Designing a minibinder against RelE

The starting design is an 87-residue minibinder that lays its second and third helices, and the loop between them, against the addiction module toxin RelE from Sphingomonas. All structures and binding effects here are predicted by computation, and none is measured.

Target sequence: MRAIRWSREARADLTEIDDCYRPLNADYARRIGRKAIAASGFLALHPGAGELLPDRLIRKWRVAGTPYLILYRVEGSNLRVVRLIHAARDWTNFV

Starting binder: MVDFEAFEKEADELVKKLKAAKTPEEFDALEDKVEALTKRLQAPFFAQFGPEASPYDLKTDDPEQRNFSKKYIAIMAKLDKLIDKRP

Folding the sequences together gives this model.
Amino acid sequence: MRAIRWSREARADLTEIDDCYRPLNADYARRIGRKAIAASGFLALHPGAGELLPDRLIRKWRVAGTPYLILYRVEGSNLRVVRLIHAARDWTNFV
Amino acid sequence: MVDFEAFEKEADELVKKLKAAKTPEEFDALEDKVEALTKRLQAPFFAQFGPEASPYDLKTDDPEQRNFSKKYIAIMAKLDKLIDKRP
Repeated sequence: MRAIRWSREARADLTEIDDCYRPLNADYARRIGRKAIAASGFLALHPGAGELLPDRLIRKWRVAGTPYLILYRVEGSNLRVVRLIHAARDWTNFV
Repeated sequence: MVDFEAFEKEADELVKKLKAAKTPEEFDALEDKVEALTKRLQAPFFAQFGPEASPYDLKTDDPEQRNFSKKYIAIMAKLDKLIDKRP
């Protein structure tokens, strides 16, 4: 199984989501975080599961039950989580 | 071996429900079902072509893998369009 590496930006994305939702609905904030971490574990087992973006380096995977996407890439023996972003945003700016 | 017609029918039913969904709770429940369908369709792919193979790979040298990927992509594209527009 590949090691999972969250980029500095992806960790900041998690923090921003938590900061945004925790005051409004702490359970929802935790749900997003737990589901994103679980999704990264699945992708470490099946790195090809996500759709390859046009640049052919980054893949996307929807975090089920949330409006968020994991943007990730395979880097040798690592799975790198590049970003965790809202699906409605123009995520082409993050690749 | 894989009944792509059955998966396609199941995906078409989810498309109808996604178009009819009105609340975030309805979208969340339907997205869980879409993820379940996705993983169920991907499971035989990984079993046949290896755990690190991609069902999106249309340039593999294996014609059986390309054919599976073509069918997989066609089924999932219907769902992905609707989920990508979720608020």

The binder's loop follows the target's loop from His46 to Glu51, while acidic side chains on its helices pair with target Lys35, Lys60 and Arg62. Each candidate mutates the running best, initially this design, and is compared with it. Mutations always refer to the binder.

Is the variant with p.Glu31Lys and p.Asp80Thr a stronger binder? No, it is predicted to be far weaker. Threonine removes a negative charge near target Glu51, but lysine turns a salt-bridge partner of target Arg62 into a like charge. That reversal may outweigh any relief, though no reliable pose confirms it.

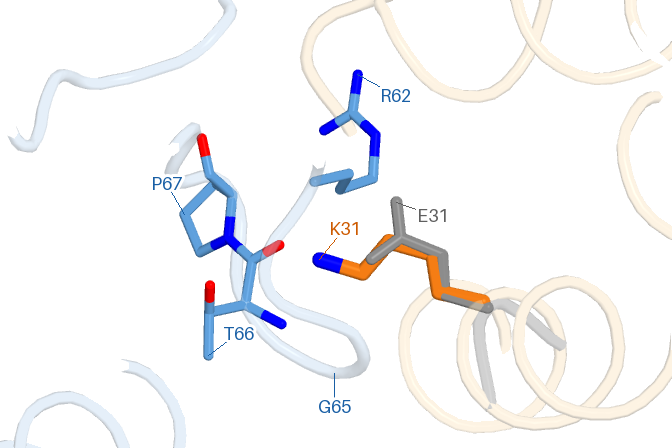
The p.Glu31Lys mutation on the earlier pose near target Arg62, with the old side chain gray, the new one orange and target residues blue. Dashes in these pictures mark polar contacts in a single prediction; the text counts only contacts that most of the models share.

Is p.Ser54Asn likely to make the binder stickier? No, likely less sticky. In the binder's loop, Ser54 hydrogen-bonds to target Arg59 and the backbone of target Gly48. Asparagine can also form hydrogen bonds but may be too long here; its placement is uncertain.

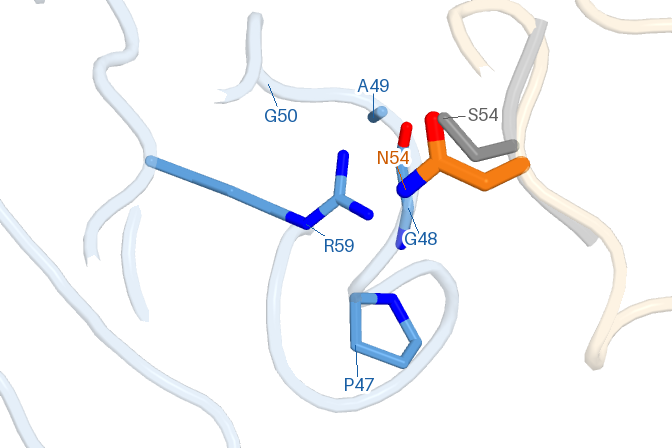
The p.Ser54Asn mutation on the earlier pose, beside target Gly48 and Arg59.

In which direction do p.Phe46Tyr, p.Pro51Met and p.Glu52Lys push binding? Downward, by prediction. Binder Phe46 and Pro51 originally meet target His46, and binder Glu52 pairs with target Arg2. The charge reversal is a plausible cause, but the mutations come together and yield no dependable pose.

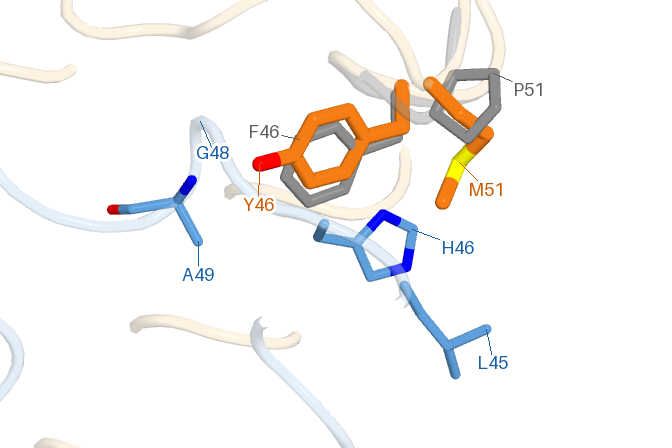
The p.Phe46Tyr and p.Pro51Met mutations on the earlier pose, around target His46 and Ala49.

Do p.Asp32Lys, p.Gln42Leu and p.Phe46Asn give a stronger binder? No, the modelled binder is far weaker. These second-helix positions originally supply a salt bridge to target Lys35, a hydrogen bond to the target Ala49 backbone and a ring against target His46. Each replacement removes the relevant chemistry, but with the pose unresolved, none can be singled out.

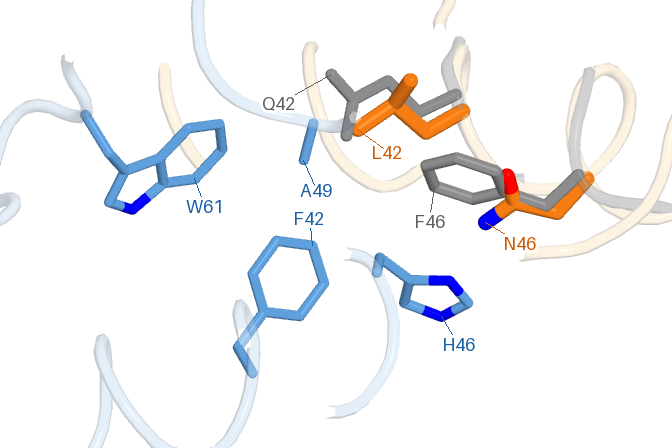
The p.Gln42Leu and p.Phe46Asn mutations on the earlier pose, near target Phe42, His46, Ala49 and Trp61.

Is p.Ser54Leu likely to make the binder stickier? No, likely far less sticky. Leucine adds bulk beside target Gly48 and cannot make serine's side-chain hydrogen bonds. No convincing pose emerges, but the milder loss with asparagine suggests that both size and polarity matter.

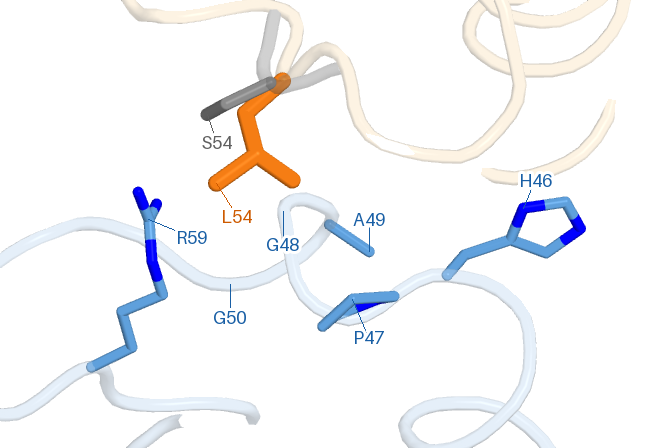
The p.Ser54Leu mutation on the earlier pose, beside target Gly48, Ala49 and Arg59.

Which way do p.Lys39Phe, p.Ser54Ala and p.Tyr56Lys push binding? Predicted binding goes down. Binder Lys39 originally rests against target Phe42, and binder Tyr56 covers target Ala49 to Glu51. Losing that tyrosine ring or the serine hydroxyl could hurt, though the new arrangement is uncertain.

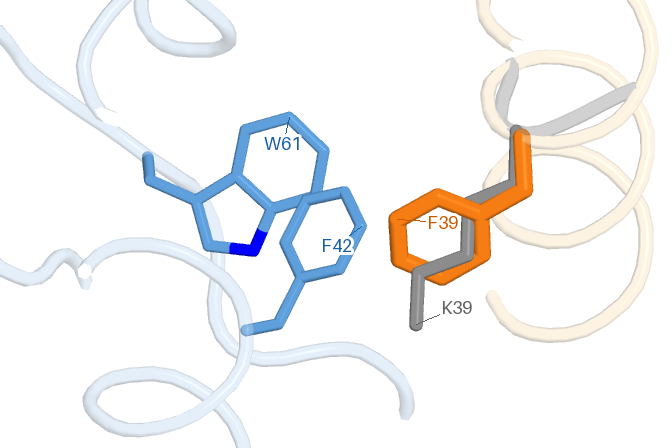
The p.Lys39Phe mutation on the earlier pose, near target Phe42 and Trp61.

Is the variant with p.Phe46Met and p.Ile83Leu a stronger binder? No, it is computed to be far weaker. Binder Phe46 lies against target His46 and Ala49, while Ile83, on the third helix, meets target Arg62. Both replacements stay hydrophobic, so shape may matter at one or both sites, but there is no trustworthy pose to check.

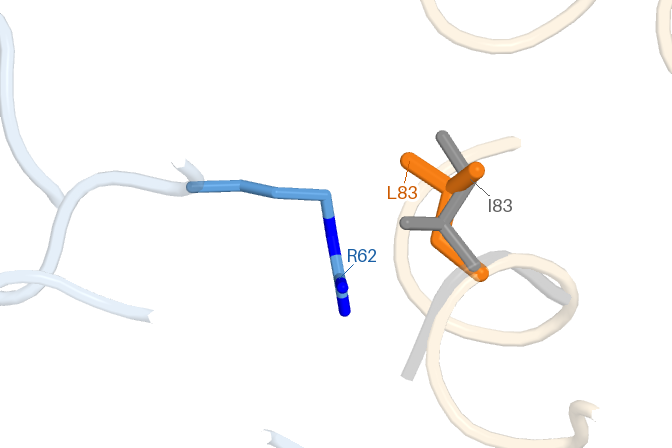
The p.Ile83Leu mutation on the earlier pose, beside target Arg62.

Are p.Asp28Asn and p.Glu35Ala likely to make the binder stickier? No, likely less sticky. The original second-helix residues touch target Gly65 and Ala64, respectively. The pair removes negative charge and shortens a side chain, but the candidate cannot be placed reliably and the cause stays open.

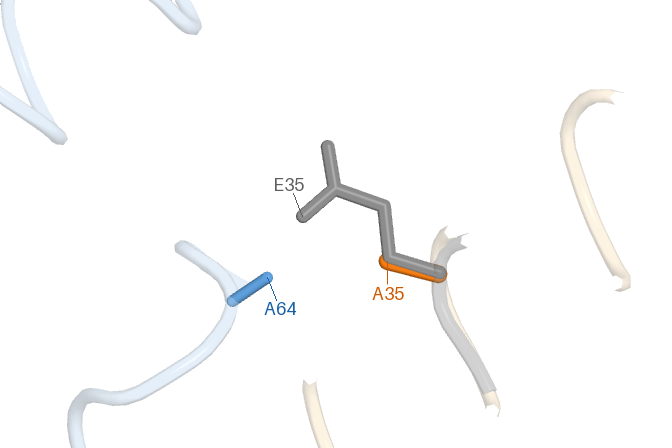
The p.Glu35Ala mutation on the earlier pose, beside target Ala64.

In which direction do p.Asp32Leu and p.Arg86Tyr push binding? Upward in the prediction, making this the running best. Binder Leu32 trades a salt bridge with target Lys35 for contact with target Ala64 and Gly65. Near the binder's end, where arginine only grazes the target, Tyr86 lies against target Thr66 and Pro67 and hydrogen-bonds to the former's backbone. Either mutation could help by covering this target loop.

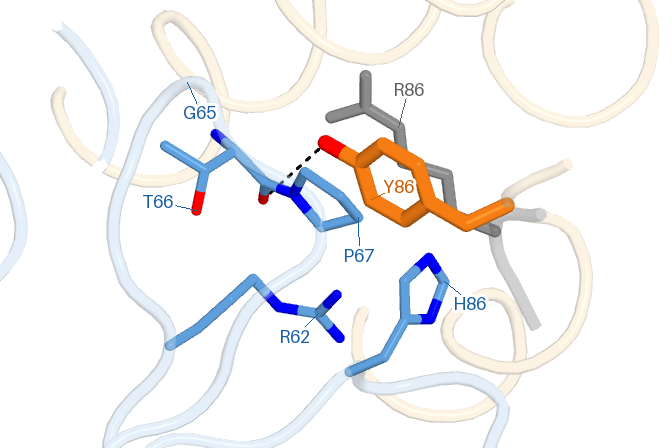
The p.Arg86Tyr mutation beside target Gly65, Thr66 and Pro67.

Is the p.Tyr86Thr variant a stronger binder? No, it is predicted to be weaker. Threonine still touches target Pro67 but loses the contacts with target Thr66. The binder's second helix also loses contact with target Gly65 and Phe42, so the cost may extend beyond the mutated site.

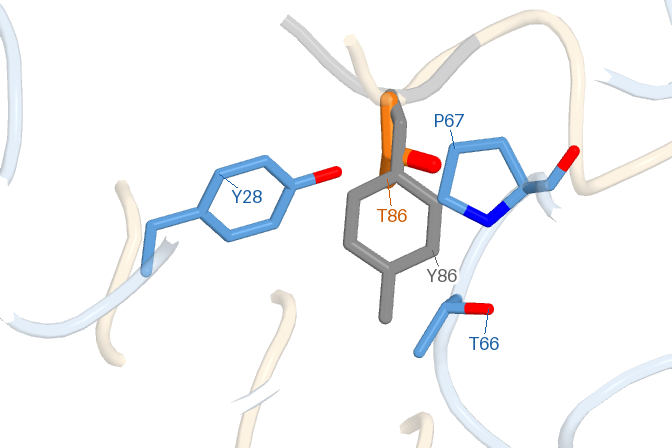
The p.Tyr86Thr mutation near target Tyr28, Thr66 and Pro67, with the old binder laid onto the new pose.

Are p.Gln42Phe and p.Ala53Gly likely to make the binder stickier? No, likely less sticky. Binder position 42 leaves target Trp61 for target His46, Gly48 and Ala49, while binder Phe46 loses its contact with that alanine. The two rings may compete for room. Binder position 53 stays marginal, though glycine could loosen its loop.

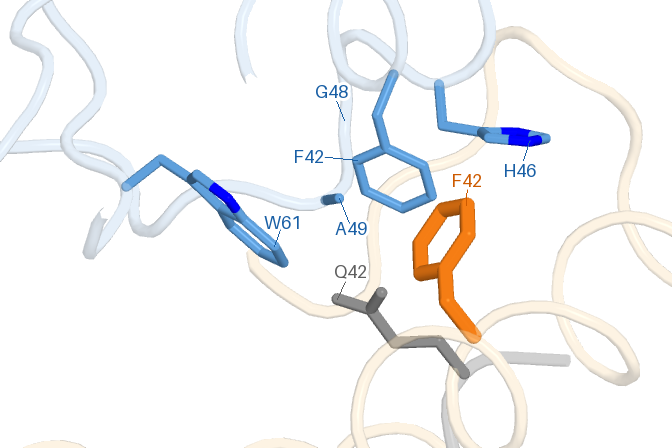
The p.Gln42Phe mutation among target His46, Gly48, Ala49 and Trp61.

Which way does p.Tyr56Met push binding? Sharply downward, as modelled. The binder's tyrosine lies over target Gly50 and Glu51, and with methionine no pose can be trusted. A flat ring probably suits this stretch of target loop better than a flexible chain does.

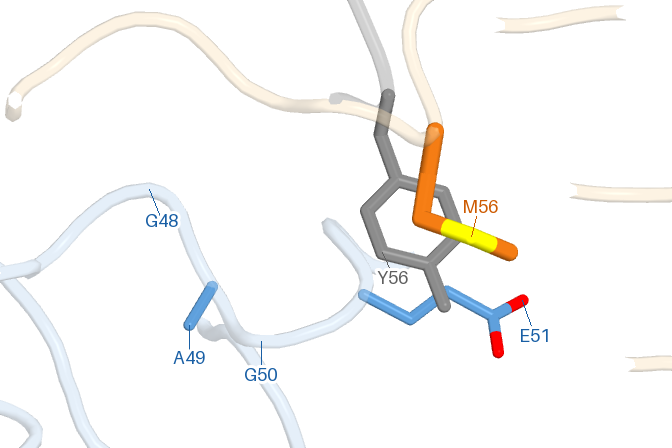
The p.Tyr56Met mutation beside target Gly50 and Glu51.

Is the p.Asp28Asn variant a stronger binder? Yes, it is predicted to be stronger and becomes the running best. Binder position 28 gives up its contact with target Gly65, whose backbone now hydrogen-bonds to binder Glu31. Binder Gln42 regains target Ala49, while binder Tyr86 releases target Thr66. The benefit therefore seems indirect. It also casts suspicion on p.Glu35Ala in the earlier pair, although the surrounding sequence differs.

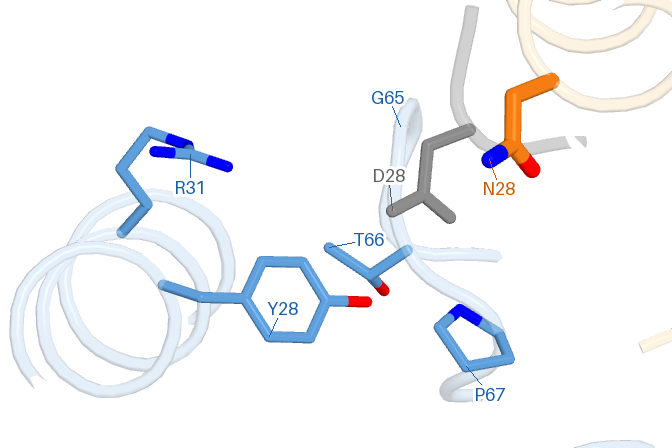
The p.Asp28Asn mutation near target Tyr28, Arg31 and Gly65.

Are p.Glu31Arg and p.Phe46His likely to make the binder stickier? No, likely less sticky. In the running best, Glu31 meets target Arg62, Ala64 and Gly65, and binder Phe46 meets target His46 and Ala49. The candidate sits differently, with neither replacement in steady contact. Repulsion from target Arg62 or a more polar ring could be responsible.

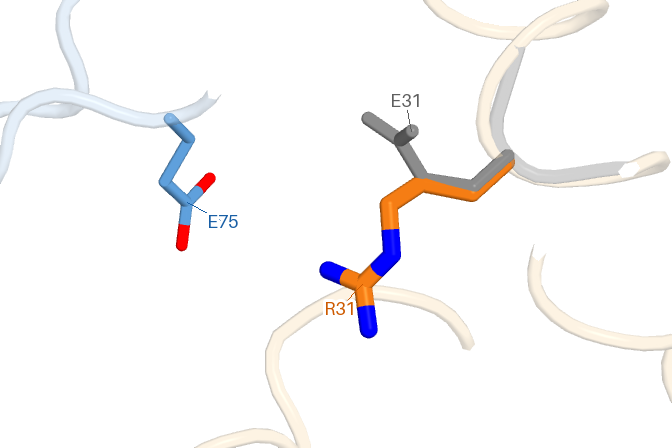
The p.Glu31Arg mutation and target Glu75, with the old binder laid onto the new pose.

In which direction do p.Leu32Asp, p.Ala77Lys and p.Tyr86Arg push binding? Strongly upward by prediction, and all three enter the running best. The pose shifts, and binder position 32, aspartate again, leaves target Ala64 and Gly65 to form salt bridges with target Arg31 and Lys35. Binder Asn28 also engages that arginine. The restored binder Arg86 meets target Tyr28, replacing a tyrosine that by now lacks steady contact. Binder position 77 has no steady contact before or after, so its role is unexplained.

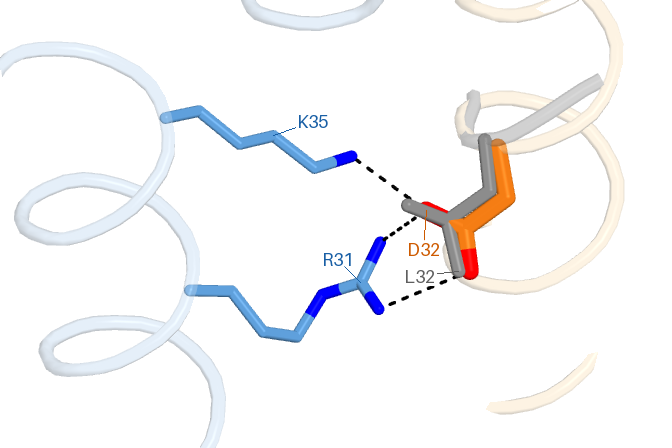
The p.Leu32Asp mutation beside target Arg31 and Lys35, with the old binder laid onto the new pose.

Do p.Phe46Asp and p.Asp84Glu give a stronger binder? No, the computed binding is far weaker. Binder Asp46 hydrogen-bonds to target His46 but lacks the ring's contacts with target Phe42 and Ala49. On the third helix, Glu84 keeps aspartate's charge yet loses the salt bridge to target Arg62. Either loss could be costly.

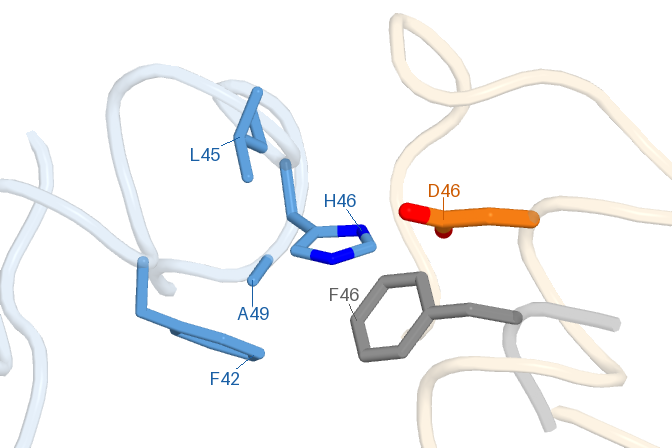
The p.Phe46Asp mutation among target Phe42, Leu45, His46 and Ala49.

Is p.Ala53Trp likely to make the binder stickier? No, likely about unchanged, so it is not kept. Like alanine, tryptophan only brushes target Gly48 and Ala49. Nearby contacts rearrange, but the extra bulk apparently finds little to engage.

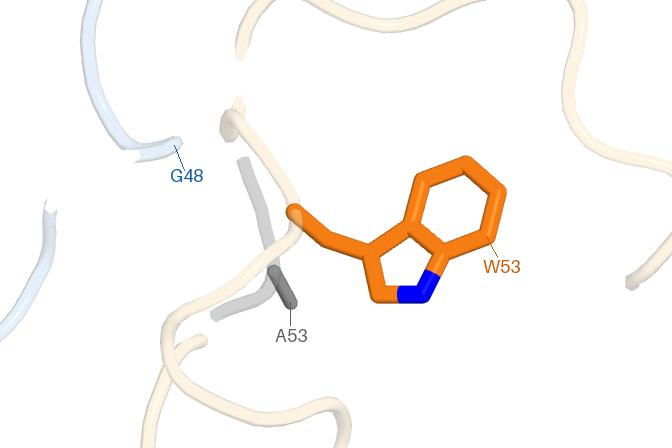
The p.Ala53Trp mutation near target Gly48.

Which way do p.Glu35Arg and p.Asp84Glu push binding? Predicted binding falls steeply. Binder position 35 loses its salt bridge to target Lys35, and although arginine hydrogen-bonds to the target Arg62 backbone, it brings like charges together. Binder Glu84 again fails to hold that target residue, and the shifted pose separates binder Asn28 and Asp32 from target Arg31. Poorer charge pairing is a likely cause, with neither mutation isolated.

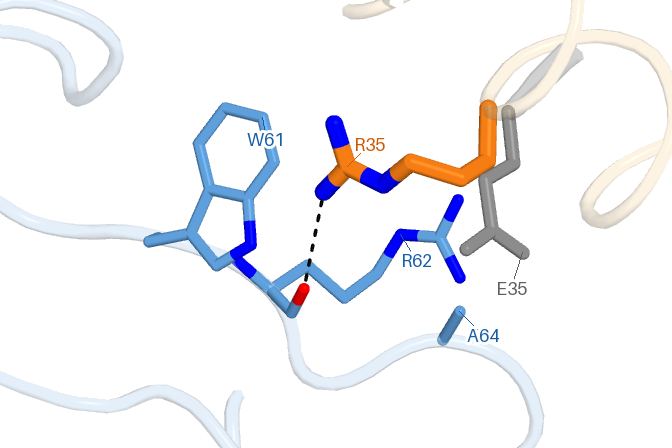
The p.Glu35Arg mutation near target Trp61, Arg62 and Ala64, with the old binder laid onto the new pose.

The overall best is the candidate made by p.Leu32Asp, p.Ala77Lys and p.Tyr86Arg: MVDFEAFEKEADELVKKLKAAKTPEEFNALEDKVEALTKRLQAPFFAQFGPEASPYDLKTDDPEQRNFSKKYIAIMKKLDKLIDKRP

Because two of those mutations are reversions, it differs from the start only by p.Asp28Asn and p.Ala77Lys. It is nevertheless predicted to bind far better, with a confidently modelled interface.

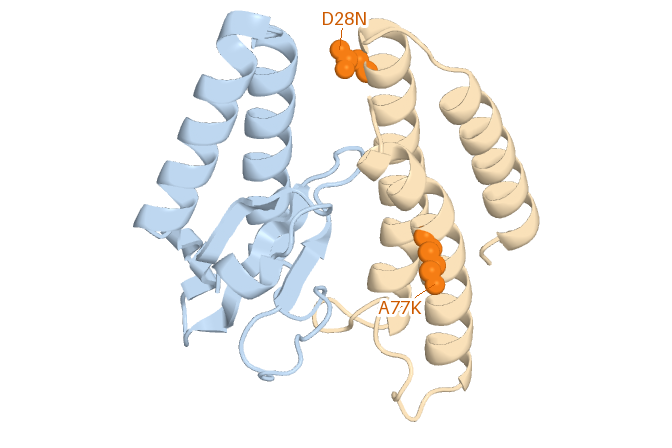
The final complex, with the target pale blue, the binder pale orange and side chains that differ from the start as orange spheres.

The predictions favor a binder that offers acidic side chains to the target's basic ones: Asp32 and Glu35 toward the target helix bearing Arg31 and Lys35, and Asp80 and Asp84 toward target Arg62. Binder position 28 does better with neutral asparagine, and binder Ile83 provides hydrophobic cover for target Gly65 to Pro67.

Along the target loop from His46 to Glu51, they favor small, polar serine at binder position 54 and aromatic tyrosine at 56, both supported by single mutations. Binder Phe46 and Gln42 also look worth keeping, while position 53 tolerates bulk without gain.

The predictions argue against enlarging binder Ser54 or removing the ring of binder Tyr56. Less firmly, since these mutations come only in combinations, they discourage positive charge at binder positions 31, 32, 35 and 52, and a longer acid at 84.